A site built from strands and loops poses a mixed chemical problem: a binder must cover nonpolar side chains while satisfying the polar groups it takes away from water. The target here was a carboxypeptidase regulatory-like domain-containing protein from Crocinitomicaceae, possibly a single domain of it, and the binder was a two-helix miniprotein of 63 residues.

Target sequence: MRLFLFTILILVSGCTKFGKTDTAKGRVLNPVTGEGISGVELKLLKSTAGLPGGNKAVKTVTTDGDGFYEISKAGLKGYSLSCNLPADYYPLGWFIDGELKNTNTGNVGLKKGKTLHADFYAVPYGEIKISIHNVNCQGPNDTLIYVRNYASLNGVLVFQPFTLTGCYDNNGVFAKVPSGDYSIKWTVIRNGISNSYSHILTVSGNGQAVYNIDY

Starting binder: NARRFLAELEMRVDEFIREVENYLKNHDGEKAKKYVKQIIERHLPDIEQAFIRLVKALYKDLL

Modelled complex:
């Protein structure tokens, strides 16, 4: 008699686990300014059982005035979280459990019955113009080695260096770029002598930044 | 992944197009030839890598 009661209690206890919720919370923010991004839509997605497989949005929230969100849903199916970033923002990626390495802008998975703390980093665009003029040209072998890299977040927008030769003389054009700090480095090679230079140029959101290299 | 790589590709292609438009305004013989070569050399490797990263990410997400 007591053994049957323990068996029934174990079965009843097993059935009550369906009350757990999967939760995601965090902030959508600009890591350059520290400001939250309001009005950003986040969705919980559920995998659909079709061929080919797909996703269906099962819940949607919007970030508050400081960029915070919280979204949760009861279930035994793993949900994923998407961030619908406005087109005027450049996505830097998800920052989860204090790490942002090799940025990830895709959907992130929730764990059953757990809270995911996930921040989404994004920046508004601005414009940058770099003009380069060889004002001391000594001949066709004058050489400039130039690179412009995004400096506000490591491993994001890594540019290749390029080489200019001779009496290069070009006014740049404004280009649309993510806002933040840019590391501009150049090396001048002239008559076998090499000199290296650097500058940090800040591009504000919806702003224009100009830098001139006269070498 | 795919979203960031698409945004990066768009940005790099836009900068290239703006440089080409500036070239088309300022035709100048032998300087123009050097300028076009340098525009291509500045942008092409980065555009190729951004495109390859996007394609790989799309393949991984679909497959």
């Amino acid at each position: 008699m007591r053994l049957f009661l323990f068996t029934i209690l174990i079965l009843v206890s097993g059935c009550t686990k369906f009350g757990k919720t999967d939760t995601a919370k965090g902030r959508v923010l600009n890591p350059v300014t520290g400001e939250g991004i309001s009005g950003v839509e986040l969705k919980l997605l559920k995998s659909t059982a079709g061929l080919p497989g797909g996703n269906k949005a099962v819940k949607t929230v919007t970030t508050d005035g400081d960029g915070f969100y919280e979204i949760s849903k009861a279930g035994l199916k793993g949900y994923s979280l998407s961030c619908n970033l406005p087109a005027d923002y450049y996505p830097l990626g998800w920052f989860i459990d204090g790490e942002l390495k090799n940025t990830n802008t895709g959907n992130v998975g929730l764990k059953k019955g757990k809270t995911l703390h996930a921040d989404f980093y994004a920046v508004p665009y601005g414009e940058i113009k770099i003009s380069i003029h060889n004002v001391n040209c000594q001949g066709p072998n004058d050489t400039l080695i130039y690179v412009r890299n995004y400096a506000s977040l490591n491993g994001v927008l890594v540019f290749q260096p390029f080489t200019l030769t001779g009496c290069y003389d070009n006014n740049g054009v404004f280009a649309k770029v993510p806002s933040g700090d840019y590391s501009i480095k150049w090396t001048v090679i002239r008559n076998g002598i090499s000199n290296s230079y650097s500058h940090i140029l800040t591009v504000s959101g919806n702003g224009q930044a100009v830098y001139n290299i006269d070498y | 992944n795919a979203r960031r790589f698409l945004a990066e590709l768009e940005m790099r292609v836009d900068e290239f197009i703006r440089e080409v438009e500036n070239y088309l305004k300022n035709h100048d013989g032998e300087k123009a030839k050097k300028y076009v070569k340098q525009i291509i050399e500045r942008h092409l490797p980065d555009i190729e890598q951004a495109f390859i990263r996007l394609v790989k990410a799309l393949y991984k997400d679909l497959l």

Every structure and outcome below was a computed view of the interface, not a laboratory measurement. All changes were made in the binder, and residues numbered above 63 belong to the target. Each variant was built from and compared with the reference, the best design up to that point.

Round 1 made N22Q in the first helix, where Asn22 rested against Val173. The change appeared to leave predicted binding unaffected. Gln22 kept that contact and hydrogen-bonded to the Gly172 backbone without evident benefit, so the start remained the reference.

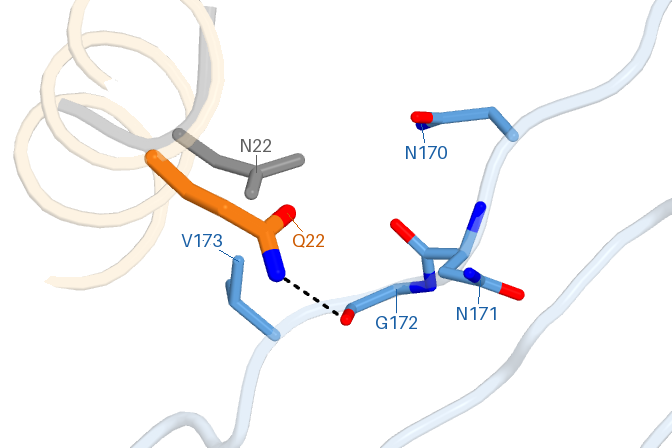
N22Q beside target Gly172 and Val173, with the old side chain gray, the new one orange and target residues blue. These views use one predicted model apiece and draw its polar contacts as dashes; the text goes by what most predictions agree on, which may be fewer bonds.

Round 2 combined R12S/E15L. Arg12 had bonded to the Val158 backbone and touched Phe159, while Glu15 had formed a salt bridge with Arg148 and touched Ala175. The variant was predicted to bind less strongly. No reliable pose emerged, though losing both polar interactions was a plausible cause.

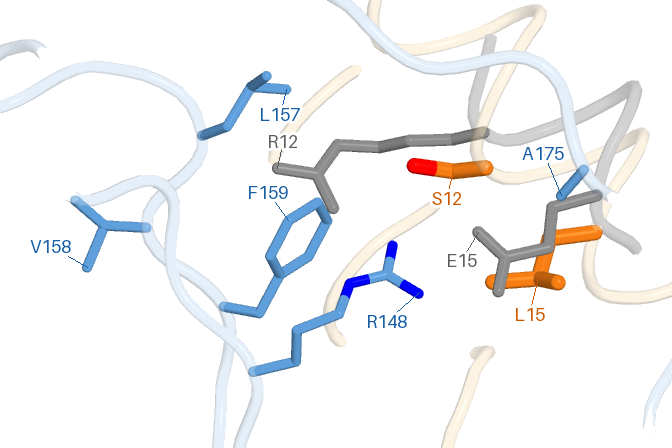
R12S/E15L near target Arg148, Val158, Phe159 and Ala175.

Round 3 replaced only the partner of Arg148, through E15I. This binder was expected to engage less tightly than the reference. Its placement was uncertain, but the result suggested that a hydrocarbon could not stand in for the carboxylate facing that arginine.

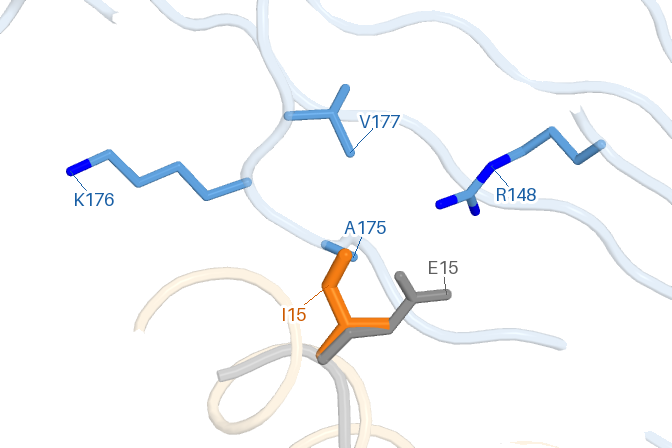
E15I laid onto the reference pose, near target Arg148 and Ala175.

Round 4 paired A7F/R42F. Ala7 had sat against Tyr90 and Pro91, and Arg42, in the second helix, against Phe162. Predicted binding was judged worse. Either new ring might have crowded the interface, but there was no dependable structure to show it.

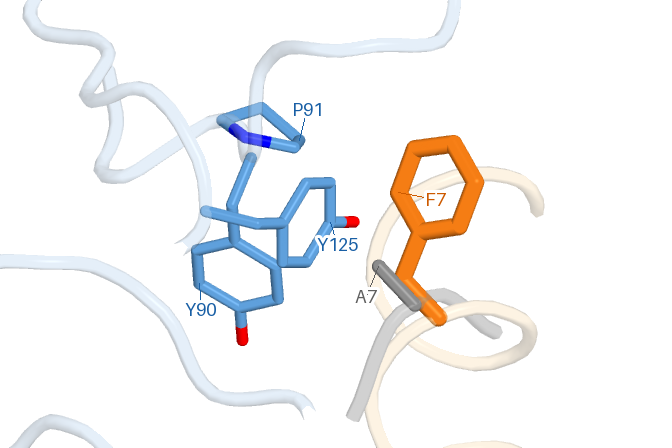
A7F near target Tyr90, Pro91 and Tyr125.

Round 5 introduced Y35W in the second helix, where Tyr35 lay against Tyr168 and Asn170. It produced no net change in computed binding and was not kept. The position of the larger ring remained unresolved.

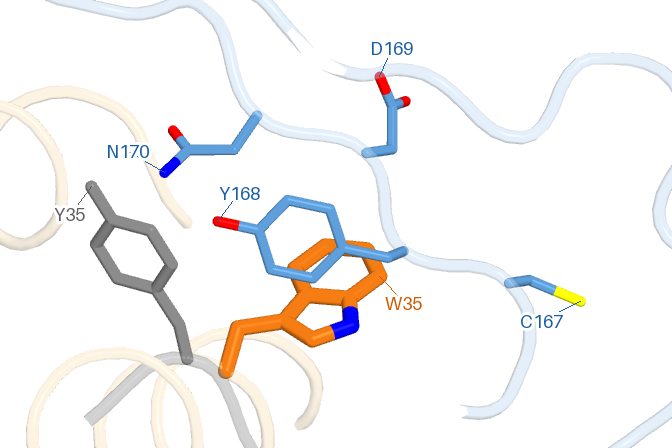
Y35W near target Tyr168 and Asn170.

Round 6 modeled R12V/N22H, altering the contacts with Val158, Phe159 and Val173. Predicted binding appeared unaffected. Val12 still touched Phe159, and His22 touched Val173. The binder's Gln49 and Arg53 now bonded to the Val158 backbone, perhaps compensating for the missing Arg12.

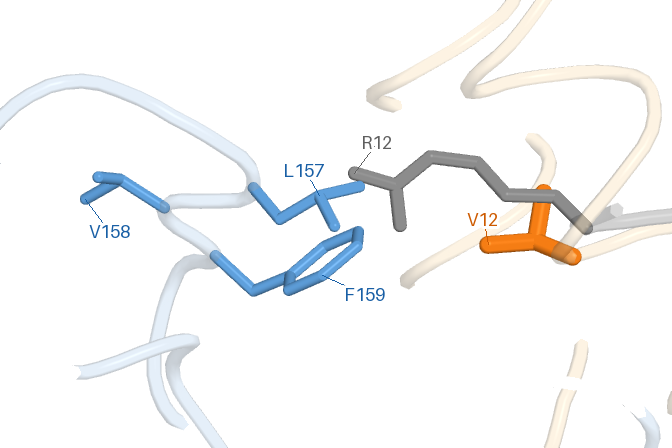
R12V near target Val158 and Phe159.

Round 7 made R42G, removing the side chain that leaned on Phe162. The variant was predicted to bind far more strongly and became the reference. Gly42 only grazed Gln160, Pro161 and Phe162, while Asn22 gained a hydrogen bond to the Asn171 backbone and Lys34 one to Thr165. Removing a long, charged side chain probably let the helices settle better, outweighing glycine's usual cost to helix stability.

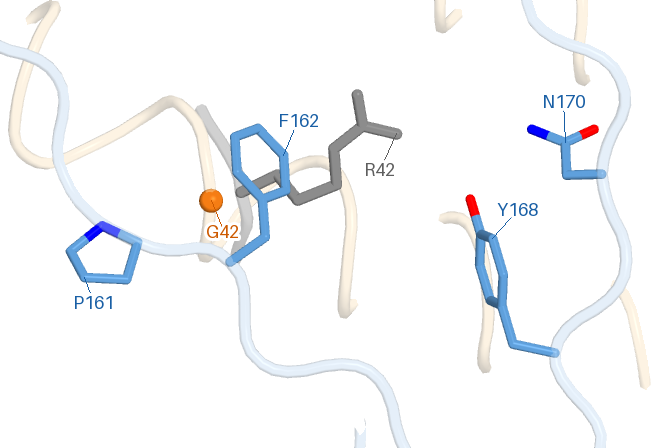
R42G near target Pro161 and Phe162.

Round 8 tried K34E/G42M, replacing the lysine bonded to Thr165 and the glycine beside Phe162. This binder was expected to engage far less tightly. Glu34 found no lasting partner, and Met42 touched Phe162 while His43 lost it. Renewed bulk may have been responsible, although the charge reversal could also have contributed.

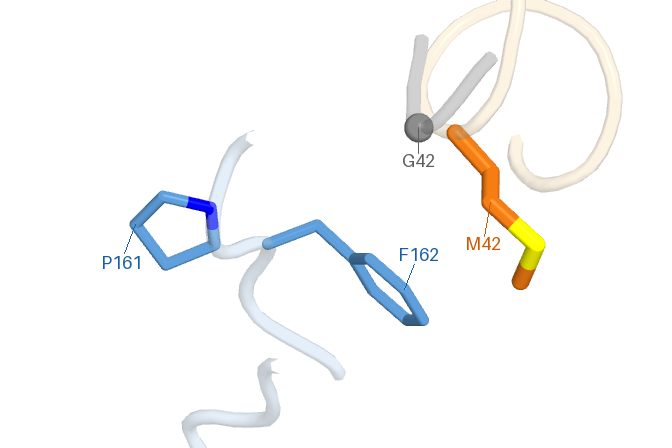
G42M near target Pro161 and Phe162.

Round 9 combined Q38I/D61W in the second helix. Gln38 had touched Leu164 and bonded to Thr165, while Asp61 had brushed the target's Gly53 and Thr105. Predicted binding was judged better, and both changes were carried forward. Ile38 lay against Leu164 and Tyr168, Tyr23 gained a hydrogen bond to Tyr168, and Trp61 scarcely reached the target. Added nonpolar contact might have helped, but neither change was tested alone.

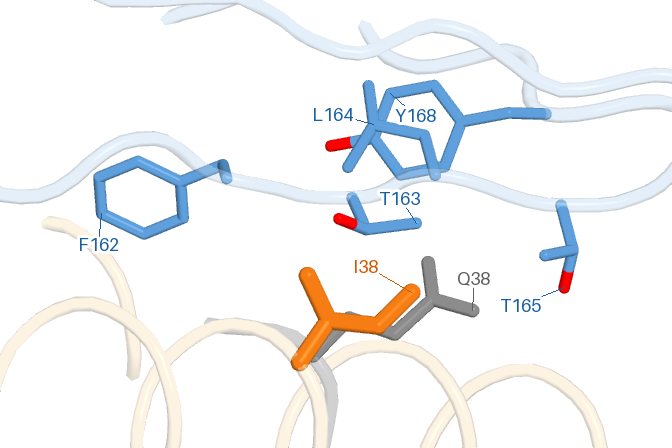
Q38I near target Leu164, Thr165 and Tyr168.

Round 10 introduced K60Q late in the second helix, where Lys60 touched Asn104. Computed binding showed no net change, and the reference stood. Gln60 made the same contact, which apparently needed no positive charge.

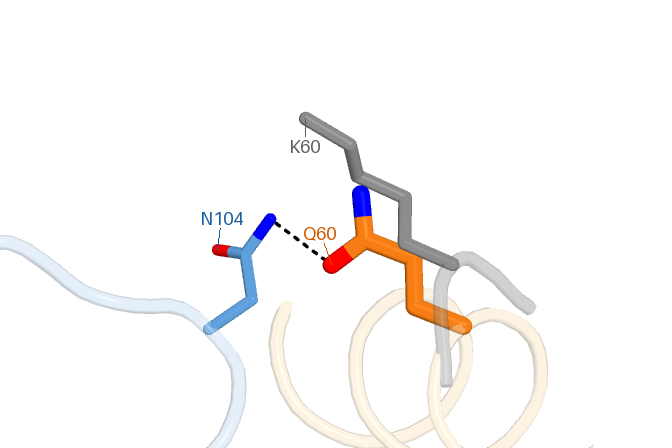
K60Q beside target Asn104.

Round 11 modeled M11K/K60Y. Met11, in the first helix, had nestled among Leu157, Phe159 and Pro178, and Lys60 had met Asn104. The pair appeared to impair predicted binding severely, and gave no trustworthy pose. Placing a charge in a nonpolar patch was the likelier cause, though Tyr60 could not be cleared.

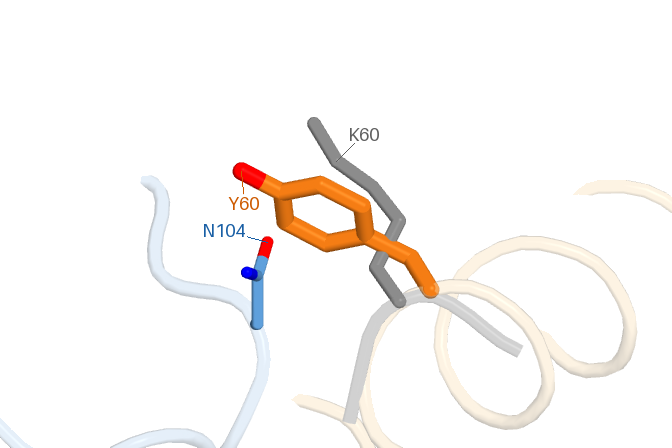
K60Y laid onto the reference pose, beside target Asn104.

Round 12 made Y23V/I38Q. Tyr23, in the first helix, had bonded to Tyr168 and touched Asn170, while Ile38 had covered Leu164 and Tyr168. The variant was predicted to bind more strongly and became the reference. Val23 hardly met Asn170, which Tyr35 now contacted, and the restored Gln38 bonded to both the backbone and side chain of Thr165. Those bonds, the room freed at position 23, or both could have explained the gain.

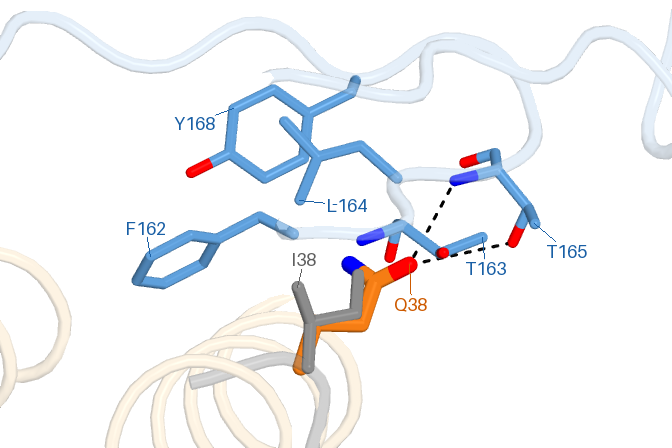
I38Q near target Leu164, Thr165 and Tyr168.

Round 13 tried G42M/W61D, at residues that only skimmed the target near its Phe162 and Gly53, respectively. This binder was expected to engage less tightly. Met42 reached Phe162, Asp61 remained peripheral, and both Lys34 and Gln38 lost hydrogen bonding to Thr165. This again fitted crowding at position 42, without excluding a role for Trp61.

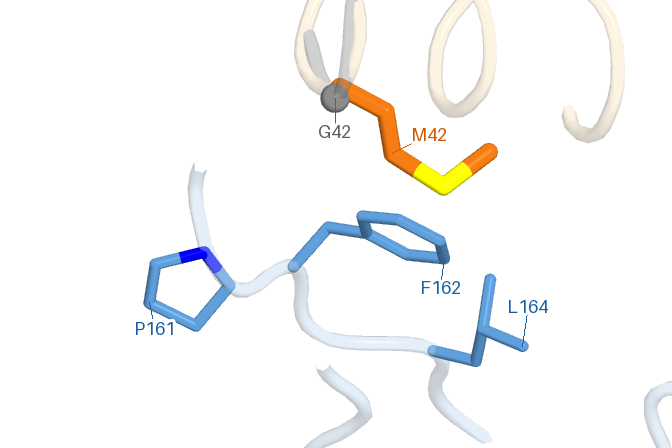
G42M near target Pro161, Phe162 and Leu164.

Round 14 paired R4L/G42I, where Arg4, early in the first helix, had touched Pro91 and Gly42 had bordered Phe162. Predicted binding was judged far worse. Leu4 met Pro91 and Asn102, and Ile42 met Phe162, but Asn1 and Arg3 lost bonds to the backbones of Gly106 and Leu85. Either change may have shifted the binder's seating.

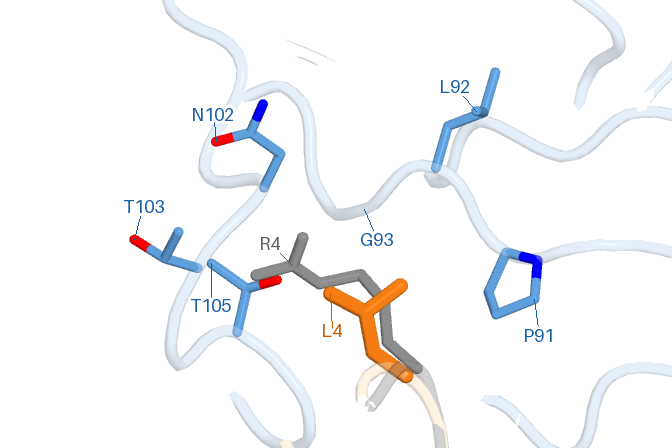
R4L near target Pro91 and Asn102.

Round 15 introduced R12W/Q38V, replacing side chains hydrogen-bonded to Val158 and Thr165. It produced a large loss in computed binding. Trp12 lay on Phe159 and Val38 on Leu164, but those bonds were gone, as were bonds from Asn1 and Arg3. Nonpolar contact seemed a poor exchange here.

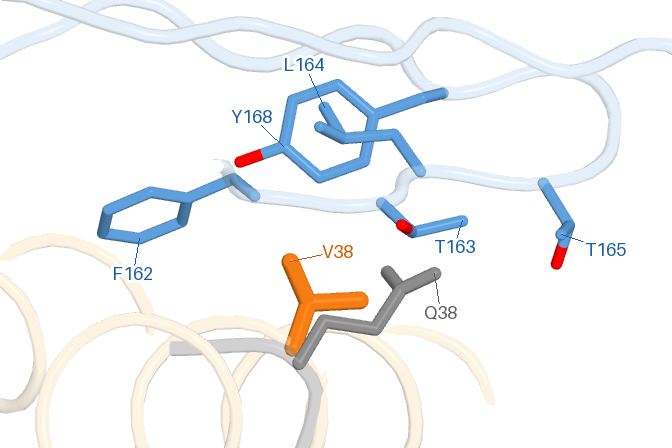
Q38V near target Leu164 and Thr165.

Round 16 modeled D14E/Y35F. Asp14, in the first helix, had just reached Lys176, while Tyr35 had touched Tyr168 and Asn170 and bonded to the Asp169 backbone. The pair appeared to impair predicted binding. Glu14 stayed marginal, and Phe35 met Tyr168 and Asp169 without the hydrogen bond, making the missing hydroxyl a reasonable but unproven explanation.

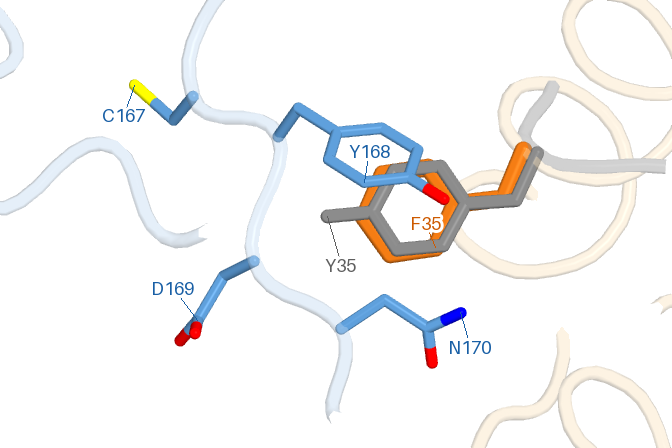
Y35F near target Tyr168, Asp169 and Asn170.

Round 17 made K34L, where Lys34 bonded to the backbone and side chain of Thr165. The variant was predicted to bind about as strongly and was not adopted. Leu34 made little contact with Thr165, suggesting that the lysine's bonds had added little, perhaps because water could replace them.

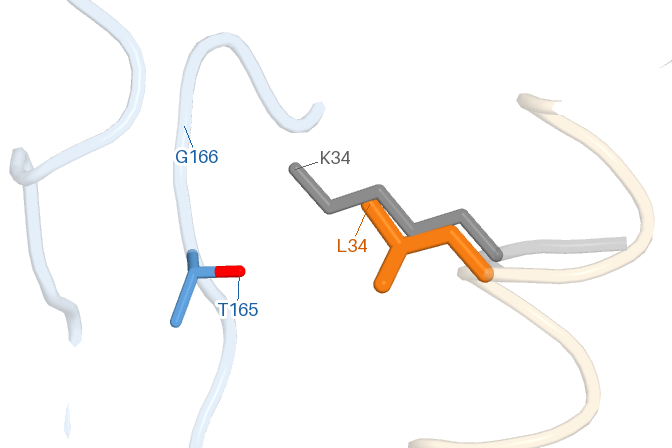
K34L near target Thr165 and Gly166.

Round 18 tried D46N in the second helix, where Asp46 touched Phe159 and Gln160 and bonded to the latter's backbone. This binder was expected to engage less tightly. Asn46 kept all these contacts, so they did not explain the result. The charge may have mattered, and the distant Asn1 and Arg3 also lost hydrogen bonds.

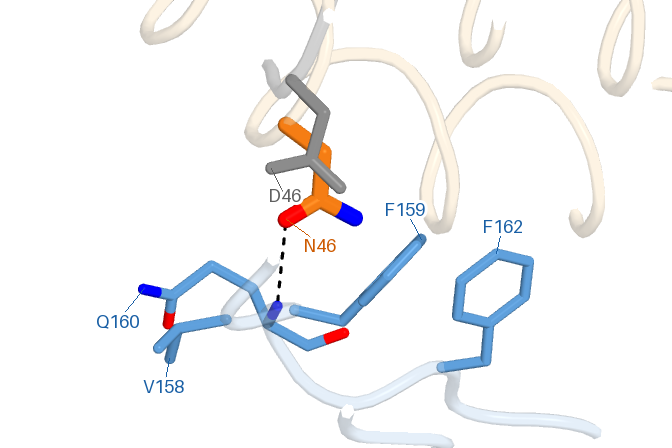
D46N near target Phe159 and Gln160.

The best design overall came from round 12. It differed from the start by Y23V/R42G/D61W, had a confidently modeled interface, and ranked far above the start in predicted binding.

Final binder: NARRFLAELEMRVDEFIREVENVLKNHDGEKAKKYVKQIIEGHLPDIEQAFIRLVKALYKWLL

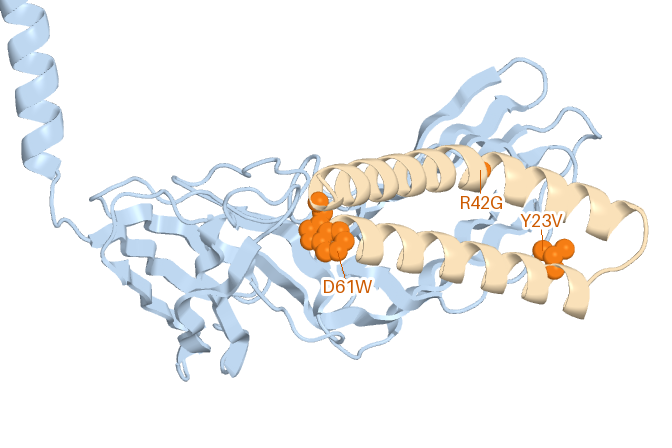
The final complex, with the target pale blue, the binder pale orange and the changes Y23V/R42G/D61W as orange spheres.

Along the first helix, the predictions favored an acidic side chain at position 15, facing Arg148. Less directly, they favored a nonpolar residue at 11, against Leu157, Phe159, Val177 and Pro178, and a small one at 7. Arg18 formed a salt bridge with Glu127 but was never varied. A hydrogen bond to the Val158 backbone seemed worth keeping, whether from Arg12 or from elsewhere in the binder.

Along the second helix, the clearest preferences were glycine at 42, opposite Phe162, and aspartate over asparagine at 46. Paired changes supported Tyr35, and Gln38 alongside Val23, although isoleucine at 38 also appeared in an improved design and the contribution of Trp61 stayed unresolved. Positions 22, 34 and 60 tolerated the single changes tried. The predictions argued against bulk at 42, hydrocarbon at 15 and, more tentatively, charge at 11.